Engineer: This site mixes greasy side chains with charges and exposed backbone, so a binder has to cover nonpolar surface without stranding polar groups away from water. The target is L-2,4-diaminobutyric acid acetyltransferase from Myxococcota, possibly just one domain of it, and the binder is a 63-residue miniprotein.

Target: MKREDGPTVSALVRETGILDPNSTYAYVLLGDRFGQHGLVAEEDGKLIGFVSGFLDPREPSTLFLWQIGLRAEARGRGLGKKLLNAFISLPANRRARALETTVAIDNLPSRRLFEAFSRDHGASIEAIGAYGSELLDGNSEEVIFRIAPLPSHTSG

Starting binder: RRIRIRALNLNDPEDMEQLEELLREILKEQGKDPRDVEEFLALMAALSAGGKGPDFVIEFDED

Co-folded model of the target and the binder:
């Protein structure tokens, strides 16, 4: 049941302009066999955080992050970076050398998270594209960021 | 105080129920329509066909 060949999720998001970069439908359709495996953070049996994404099937050194977030009570504790570090450490994701994601232009907490993550790993963070509101359903403009290089995962 | 970061299990009804609540809050705070959560979860369930996530757990204590 695996896809043979097809467009990469990153390429589709960047090139079509028709799909909302955060559209649940587009990401499930294009990356489902990679995106079944999200991570959750839990404290005392309660889910307090979530991260999920996909390896780009045509550029497998690129990991695309669909969503990351924490409940309000979980913020300010360094958990966002721990979720990101766990996400890039998932066995299926370990070969990634770059992380790509989209961030709404006014989502400063997420931008600060990705900037801090980049600094911790000595990586660069660059804006490589954007989707404007005129191409999307009136949502805020989304910027596509690429973070590279990701750390090497030796031994384990 | 113990935090567990682990794989989401799409076959666990408790995981899916809590995930729905969590995603609604996350998307709402990002200014996105929380109704997209139901479509996402329904589509994942329909496409999953009973798949399971990887064995992956990180635990740590927070002080």
């Amino acid at each position: 049941m695996k896809r043979e060949d097809g467009p990469t999720v990153s390429a589709l998001v960047r090139e079509t302009g028709i799909l909302d970069p955060n559209s649940t439908y587009a990401y499930v359709l294009l990356g489902d066999r990679f995106g079944q495996h999200g991570l959750v953070a839990e404290e005392d049996g309660k889910l307090i955080g979530f991260v999920s994404g996909f390896l780009d099937p045509r550029e497998p050194s690129t990991l695309f992050l669909w969503q990351i977030g924490l409940r309000a009570e979980a913020r300010g504790r360094g958990l966002g970076k721990k979720l990101l570090n766990a996400f890039i450490s998932l066995p299926a994701n370990r070969r990634a050398r770059a992380l790509e994601t989209t961030v709404a232009i006014d989502n400063l907490p997420s931008r600060r998270l990705f900037e801090a993550f980049s600094r911790d790993h000595g990586a660069s963070i660059e804006a490589i594209g954007a989707y404007g509101s005129e191409l999307l359903d009136g949502n805020s403009e989304e910027v596509i960021f690429r973070i590279a290089p990701l750390p090497s995962h030796t031994s384990g | 105080r113990r935090i567990r970061i682990r794989a989401l299990n799409l076959n666990d009804p408790e995981d899916m129920e809590q995930l729905e609540e969590l995603l609604r809050e996350i998307l709402k705070e990002q200014g996105k329509d929380p109704r997209d959560v139901e479509e996402f979860l329904a589509l994942m369930a329909a496409l999953s066909a009973g798949g399971k996530g990887p064995d992956f757990v990180i635990e740590f204590d927070e002080d």

Analyst: Every structure here is computed, so each effect on binding is a prediction rather than a measurement. Each trial edits the template, meaning the best binder so far, and its edits carry forward only if they improve on it.

Engineer: What happens with F56K and E62R?

Analyst: Predicted affinity decreases. The binder's loop residue F56 lies against target L39, A86, S89, L90 and P91, while its E62 forms a salt bridge with target R77. Neither replacement holds a steady contact, and the binder shifts position. Lysine probably suits that largely nonpolar patch poorly, though either edit could be responsible.

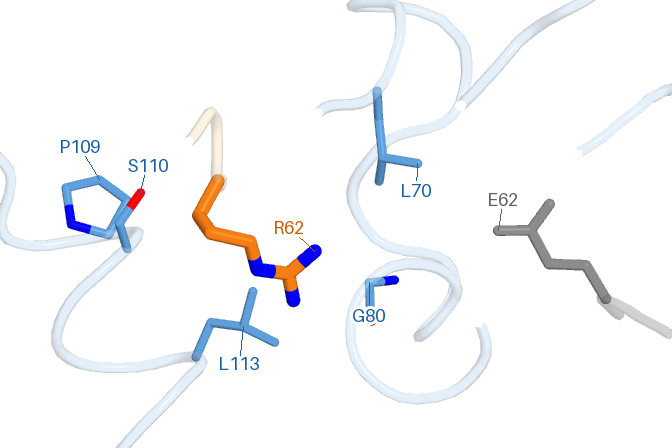
E62R near target L70, P109 and L113, with the old binder overlaid on the new pose; in close-ups, old side chains are gray, new ones orange and target residues blue. Each close-up shows one of several predicted models, with close polar atoms joined by dashes; the text goes by what most predictions agree on, which may be fewer bonds.

Engineer: And I3N with L8T?

Analyst: The pair is strongly disfavored by the calculation. In the template, I3 on the first strand touches target E43 and L79. L8, just past that strand, rests on target G38 and V40 and makes a backbone hydrogen bond with G38. The variant has no reliable pose, perhaps because both edits make nonpolar contact points polar.

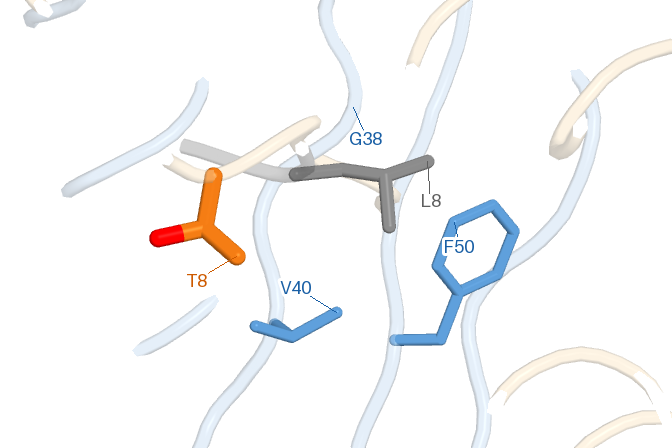
L8T overlaid on the template's pose, beside target G38, V40 and F50.

Engineer: What about E29Q, G53P and D63N?

Analyst: These come out ahead in the prediction, and all three enter the template. On the first helix, E29 forms a salt bridge with target R75. Q29 still hydrogen-bonds to R75 and also bonds to the backbone of target L70, plausibly because an amide can donate as well as accept. The binder's E25 gains a bond to target A72's backbone. Loop positions 53 and 63 make little or no contact either way, but no edit is isolated.

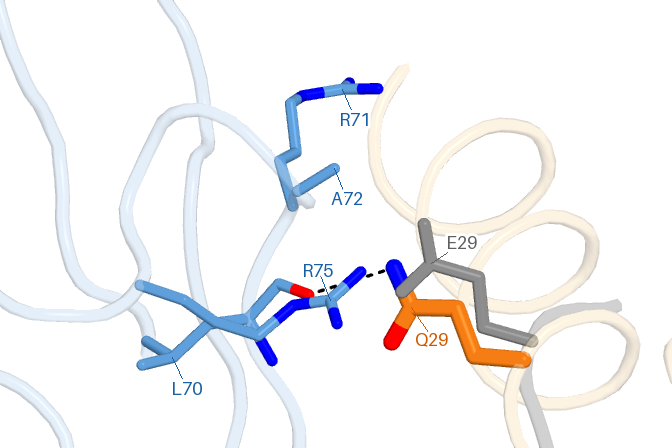
E29Q with target L70, R71, A72 and R75.

Engineer: How do R1W and L47H fare?

Analyst: The binder is far less likely to bind, by the model. Its R1 pairs with target E43, and its L47, on the second helix, nestles against target F34, F54 and W66. No dependable pose emerges, so I can only infer that losing the charge pair or burying a polar ring is costly.

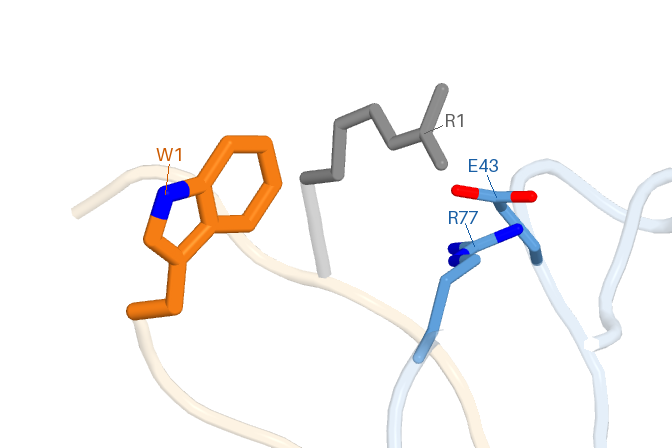
R1W overlaid on the template's pose, near target E43 and R77.

Engineer: Suppose the edits are Q18R and Q29Y.

Analyst: They are predicted to diminish binding. On the first helix, Q18 hydrogen-bonds to the backbone of target G45 and L47. R18 keeps only the G45 bond and forms a salt bridge with target E42, while the binder's R4 loses its own bridge there. Y29 leans on target R75 without either of glutamine's hydrogen bonds. The amides seem better matched to this exposed backbone.

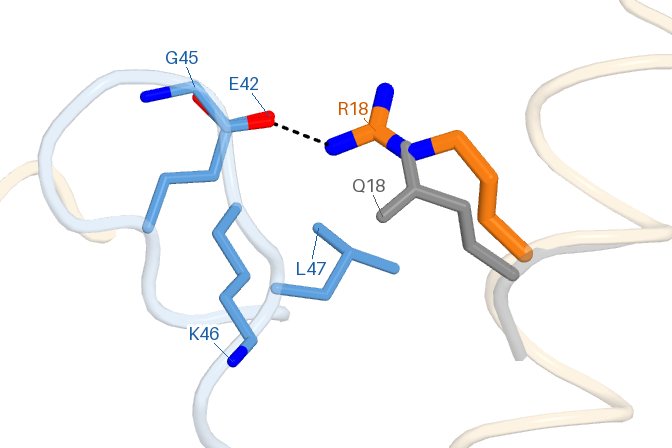
Q18R with target E42, G45, K46 and L47.

Engineer: What do I5L and M44V do?

Analyst: Predicted affinity drops. The strand residue I5 fits among target L39, A41, K82, L83 and A86, and leucine misses L39. On the second helix, M44 reaches target F50, but valine finds no steady partner. Both edits stay nonpolar, which suggests that shape and reach matter.

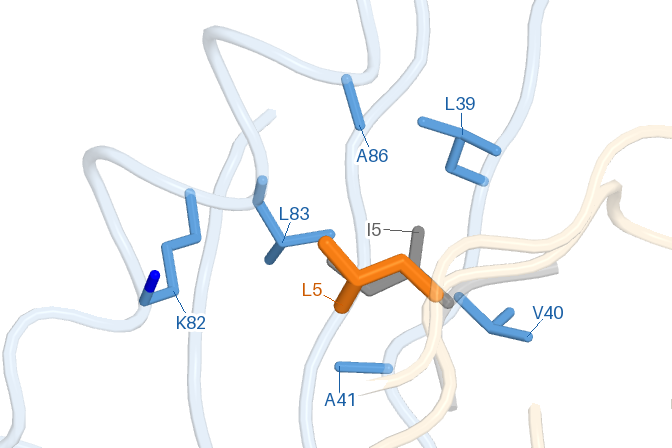
I5L among target L39, A41, K82, L83 and A86.

Engineer: And L22E together with A49G?

Analyst: That variant comes out far behind in the prediction. The binder's L22, on the first helix, covers target L47, I48, G49 and R71, whereas its A49 only grazes the target. The model cannot place the variant with confidence. Burying a carboxylate is a likely penalty, and glycine may also loosen the second helix.

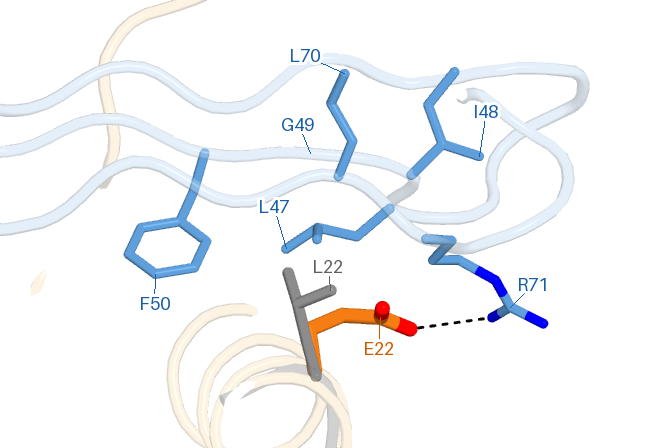
L22E with target L47, I48, F50 and R71.

Engineer: What about I3V, A46R and E62V?

Analyst: Predicted affinity is about unchanged, so the template stays. V3 keeps isoleucine's contacts with target E43 and L79. V62 trades the salt bridge with target R77 for packing and removes a negative charge near target E43. On the second helix, R46 loses alanine's contact with target Y27 and its backbone bond to target G31. The pose shifts, and gains and losses may cancel.

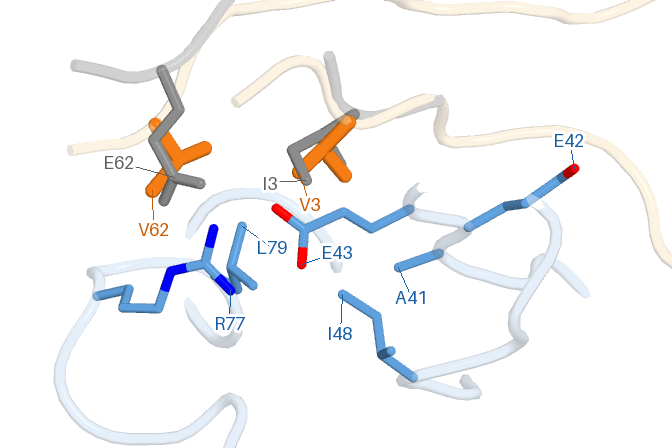
I3V and E62V near target E43, R77 and L79.

Engineer: What follows from S48A and F56A?

Analyst: The calculation disfavors them. On the second helix, S48 hydrogen-bonds to the backbone of target Q36, which alanine's side chain cannot do. A56 merely brushes target L90, leaving the patch under the phenylalanine mostly bare. Either loss could explain the result.

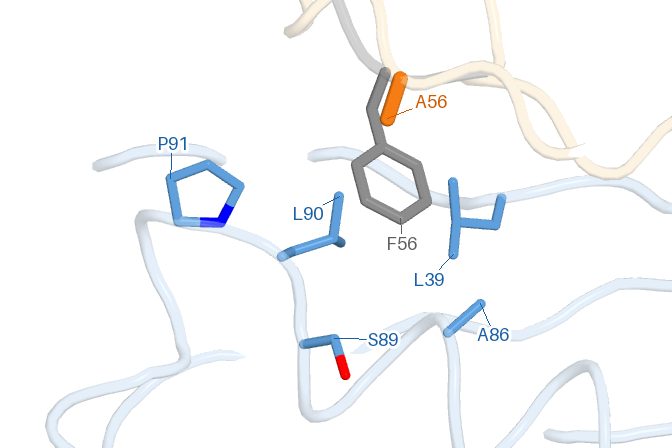
F56A with target L39, A86, S89, L90 and P91.

Engineer: And E39I with S48T?

Analyst: This binder is less likely to bind, by the model. Position 39, on the second helix, has no steady contact before or after. T48 retains a hydroxyl yet loses serine's bond to target Q36, so the extra methyl may spoil the geometry.

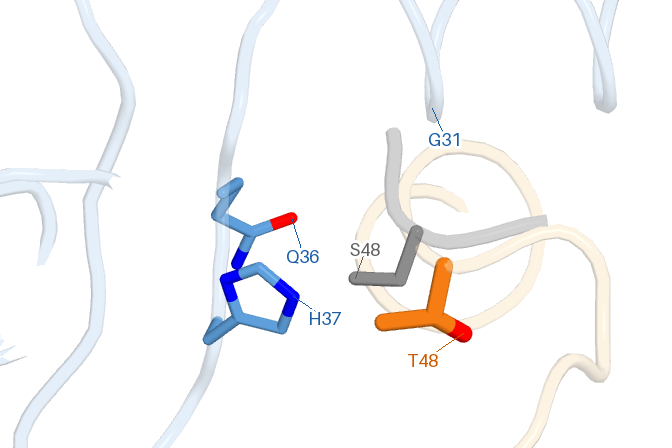
S48T beside target G31, Q36 and H37.

Engineer: How about R1G and Q18N?

Analyst: They come out behind in the prediction. G1 gives up the salt bridge with target E43. N18 still touches target L47 but loses both hydrogen bonds to the target's backbone, presumably because it is one carbon shorter than glutamine.

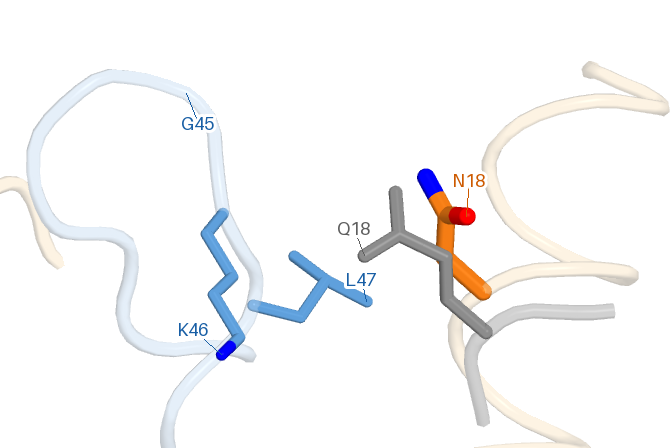
Q18N with target G45, K46 and L47.

Engineer: What is the effect of I3R and F40M?

Analyst: Predicted affinity decreases sharply. I3 rests on target E43 and L79, and F40, on the second helix, sits against target F50, W66 and Q67. With no trustworthy pose, the cause is uncertain. Arginine brings a charge toward a leucine, and methionine may replace the aromatic ring poorly.

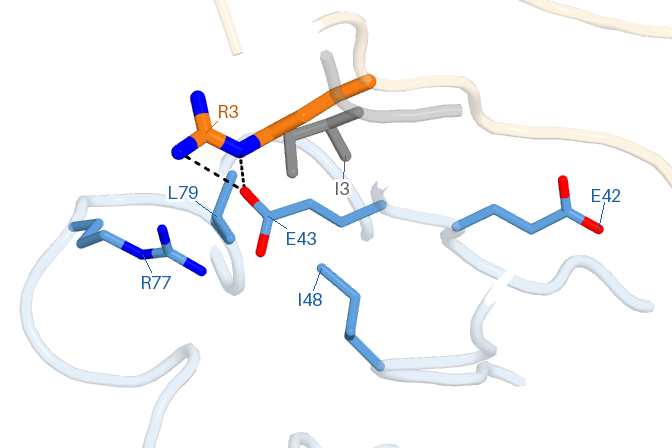
I3R near target E43, R77 and L79.

Engineer: And M44L plus A49T?

Analyst: The prediction hardly moves, and neither edit is kept. L44 reaches target F50 as methionine does, which valine fails to do. T49, like alanine, only skims the surface. The main contacts appear to survive.

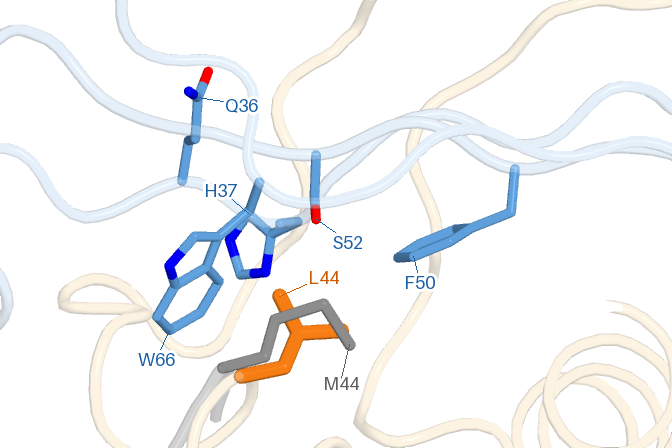
M44L with target F50, S52 and W66.

Engineer: What about I3V with L47A?

Analyst: The pair draws level with the template in the prediction and is not adopted. V3 again holds target E43 and L79. The binder's A47 loses all of leucine's steady contacts, but the pose shifts and its M44 picks up target F34. That may compensate, although the contacts do not fully explain why so large a loss is tolerated.

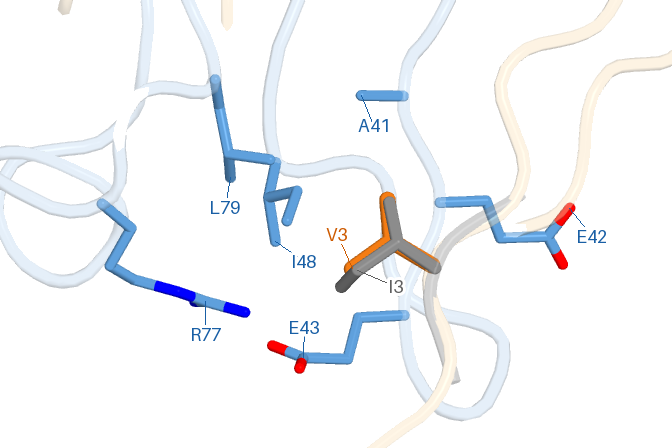
I3V with target E43, I48 and L79.

Engineer: How do A7P and L27F do?

Analyst: They are predicted to boost binding, and both join the template. On the first strand, P7 settles against target L39, which alanine only brushes, and its ring may stiffen the backbone. F27, on the first helix, grazes target Q67 just as leucine does. Elsewhere, the binder's M44 gains target W66, while its R4 and K32 lose salt bridges. Neither edit can take sole credit.

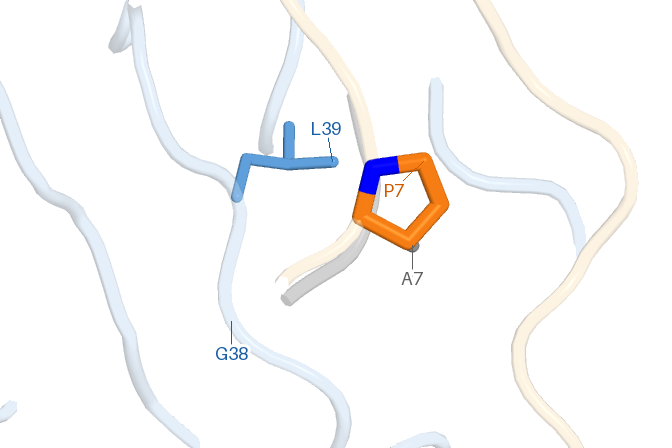
A7P beside target G38 and L39.

Engineer: And I3V with E62V, on this template?

Analyst: Predicted affinity increases, so both carry forward. V3 preserves the contacts with target E43 and L79. V62 only lightly touches target R77 and L79, shedding both the salt bridge and the repulsion from target E43. The binder's second helix gains contacts with target I18 and L19 and a backbone bond from its A46 to target G31. The earlier tie included A46R, which may have masked a benefit, but the template also differs.

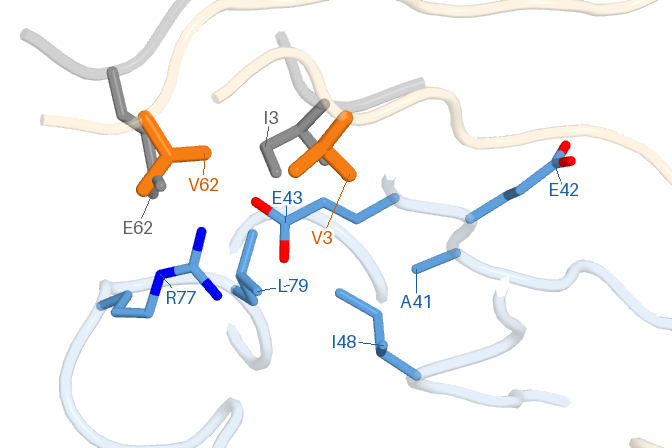
I3V and E62V with target E43, I48, R77 and L79.

Engineer: What comes of L8M and A49L?

Analyst: The variant is disfavored by the calculation. M8 keeps the backbone bond to target G38 but slips off target V40. L49 adds target Y27 and V28 to alanine's contact with target V9, yet the binder's L43 loses target W66 and its L47 loses target F54 and Q36 packing. The extra bulk may nudge the helix away.

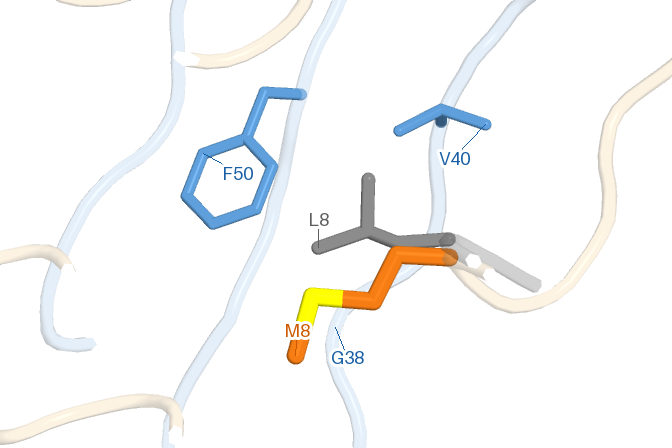
L8M with target G38, V40 and F50.

Engineer: What about R6Y, L43I and L47A?

Analyst: Predicted affinity falls. On the first strand, Y6 keeps the backbone bond to target V40 but loses arginine's salt bridge with target E42. I43 retains target W66 while exchanging target L19 for T24 and V28. A47 leaves the target's aromatic cluster and touches only V28. Since L47A is tolerated in an earlier pairing, it need not be the cause.

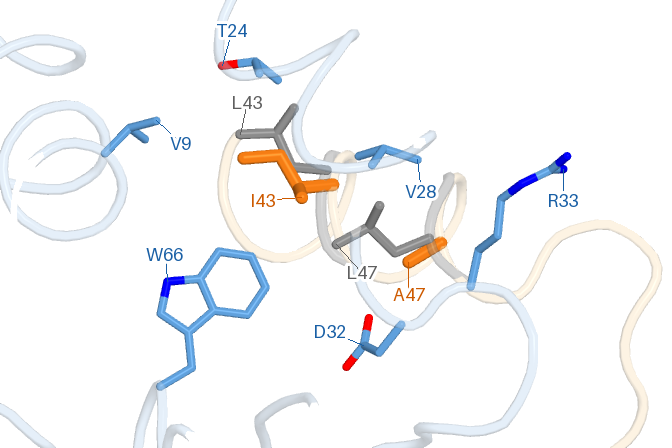
L47A and L43I near target T24, V28 and W66, with the old binder overlaid on the new pose.

Engineer: And R6Y with I26V?

Analyst: These are predicted to diminish binding greatly. Y6 again touches target E42 without a salt bridge, and V26, on the first helix, still meets target G69. The second helix loses backbone bonds to target G31 and Q36. Both trials with R6Y lose ground, hinting that the charge matters, but the local changes do not explain the size of this drop.

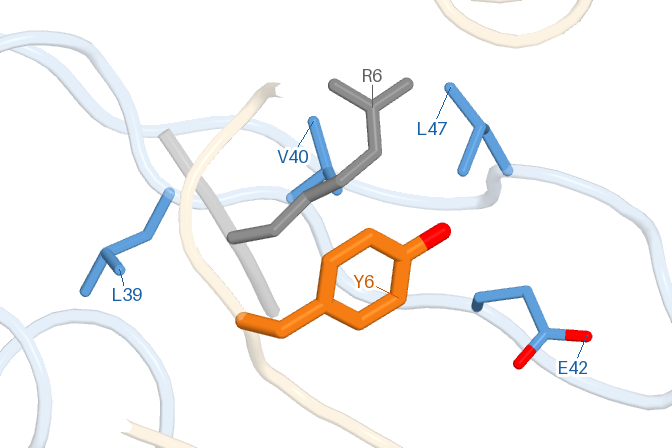
R6Y with target L39, V40, E42 and L47.

Engineer: Which design is best overall?

Analyst: The template carrying I3V, A7P, L27F, E29Q, G53P, E62V and D63N. It comes out far ahead of the start in the prediction, with a confidently modeled interface.

Final binder: RRVRIRPLNLNDPEDMEQLEELLREIFKQQGKDPRDVEEFLALMAALSAGGKPPDFVIEFDVN

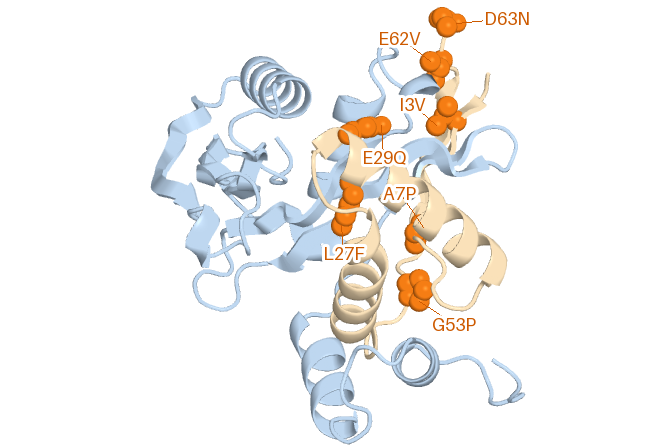
The final complex, with the target pale blue, the binder pale orange and side chains that differ from the start as orange spheres.

Engineer: So what does this target want from a binder?

Analyst: The predictions favor a strand that pairs with the target's backbone at G38, V40 and E42. On the binder, that means nonpolar V3, I5, P7 and L8, with R6 facing target E42. The first helix does best with L22 over the target's strand and glutamines at 18 and 29 reaching exposed backbone. The second presents F40, L43 and methionine or leucine at 44 to the region around target F50 and W66, with serine at 48 and small residues at 46 and 49. The binder's L47 fills the aromatic cluster, though alanine is tolerated once, and its F56 covers the patch around target L90.

The calculation disfavors variants with polar or charged side chains at binder positions 3, 8, 22, 47 and 56, and those that shorten 18 or strip the charge from 1 or 6. A salt bridge at 29 or 62 appears dispensable. Because the edits come in groups, each of these preferences remains an inference.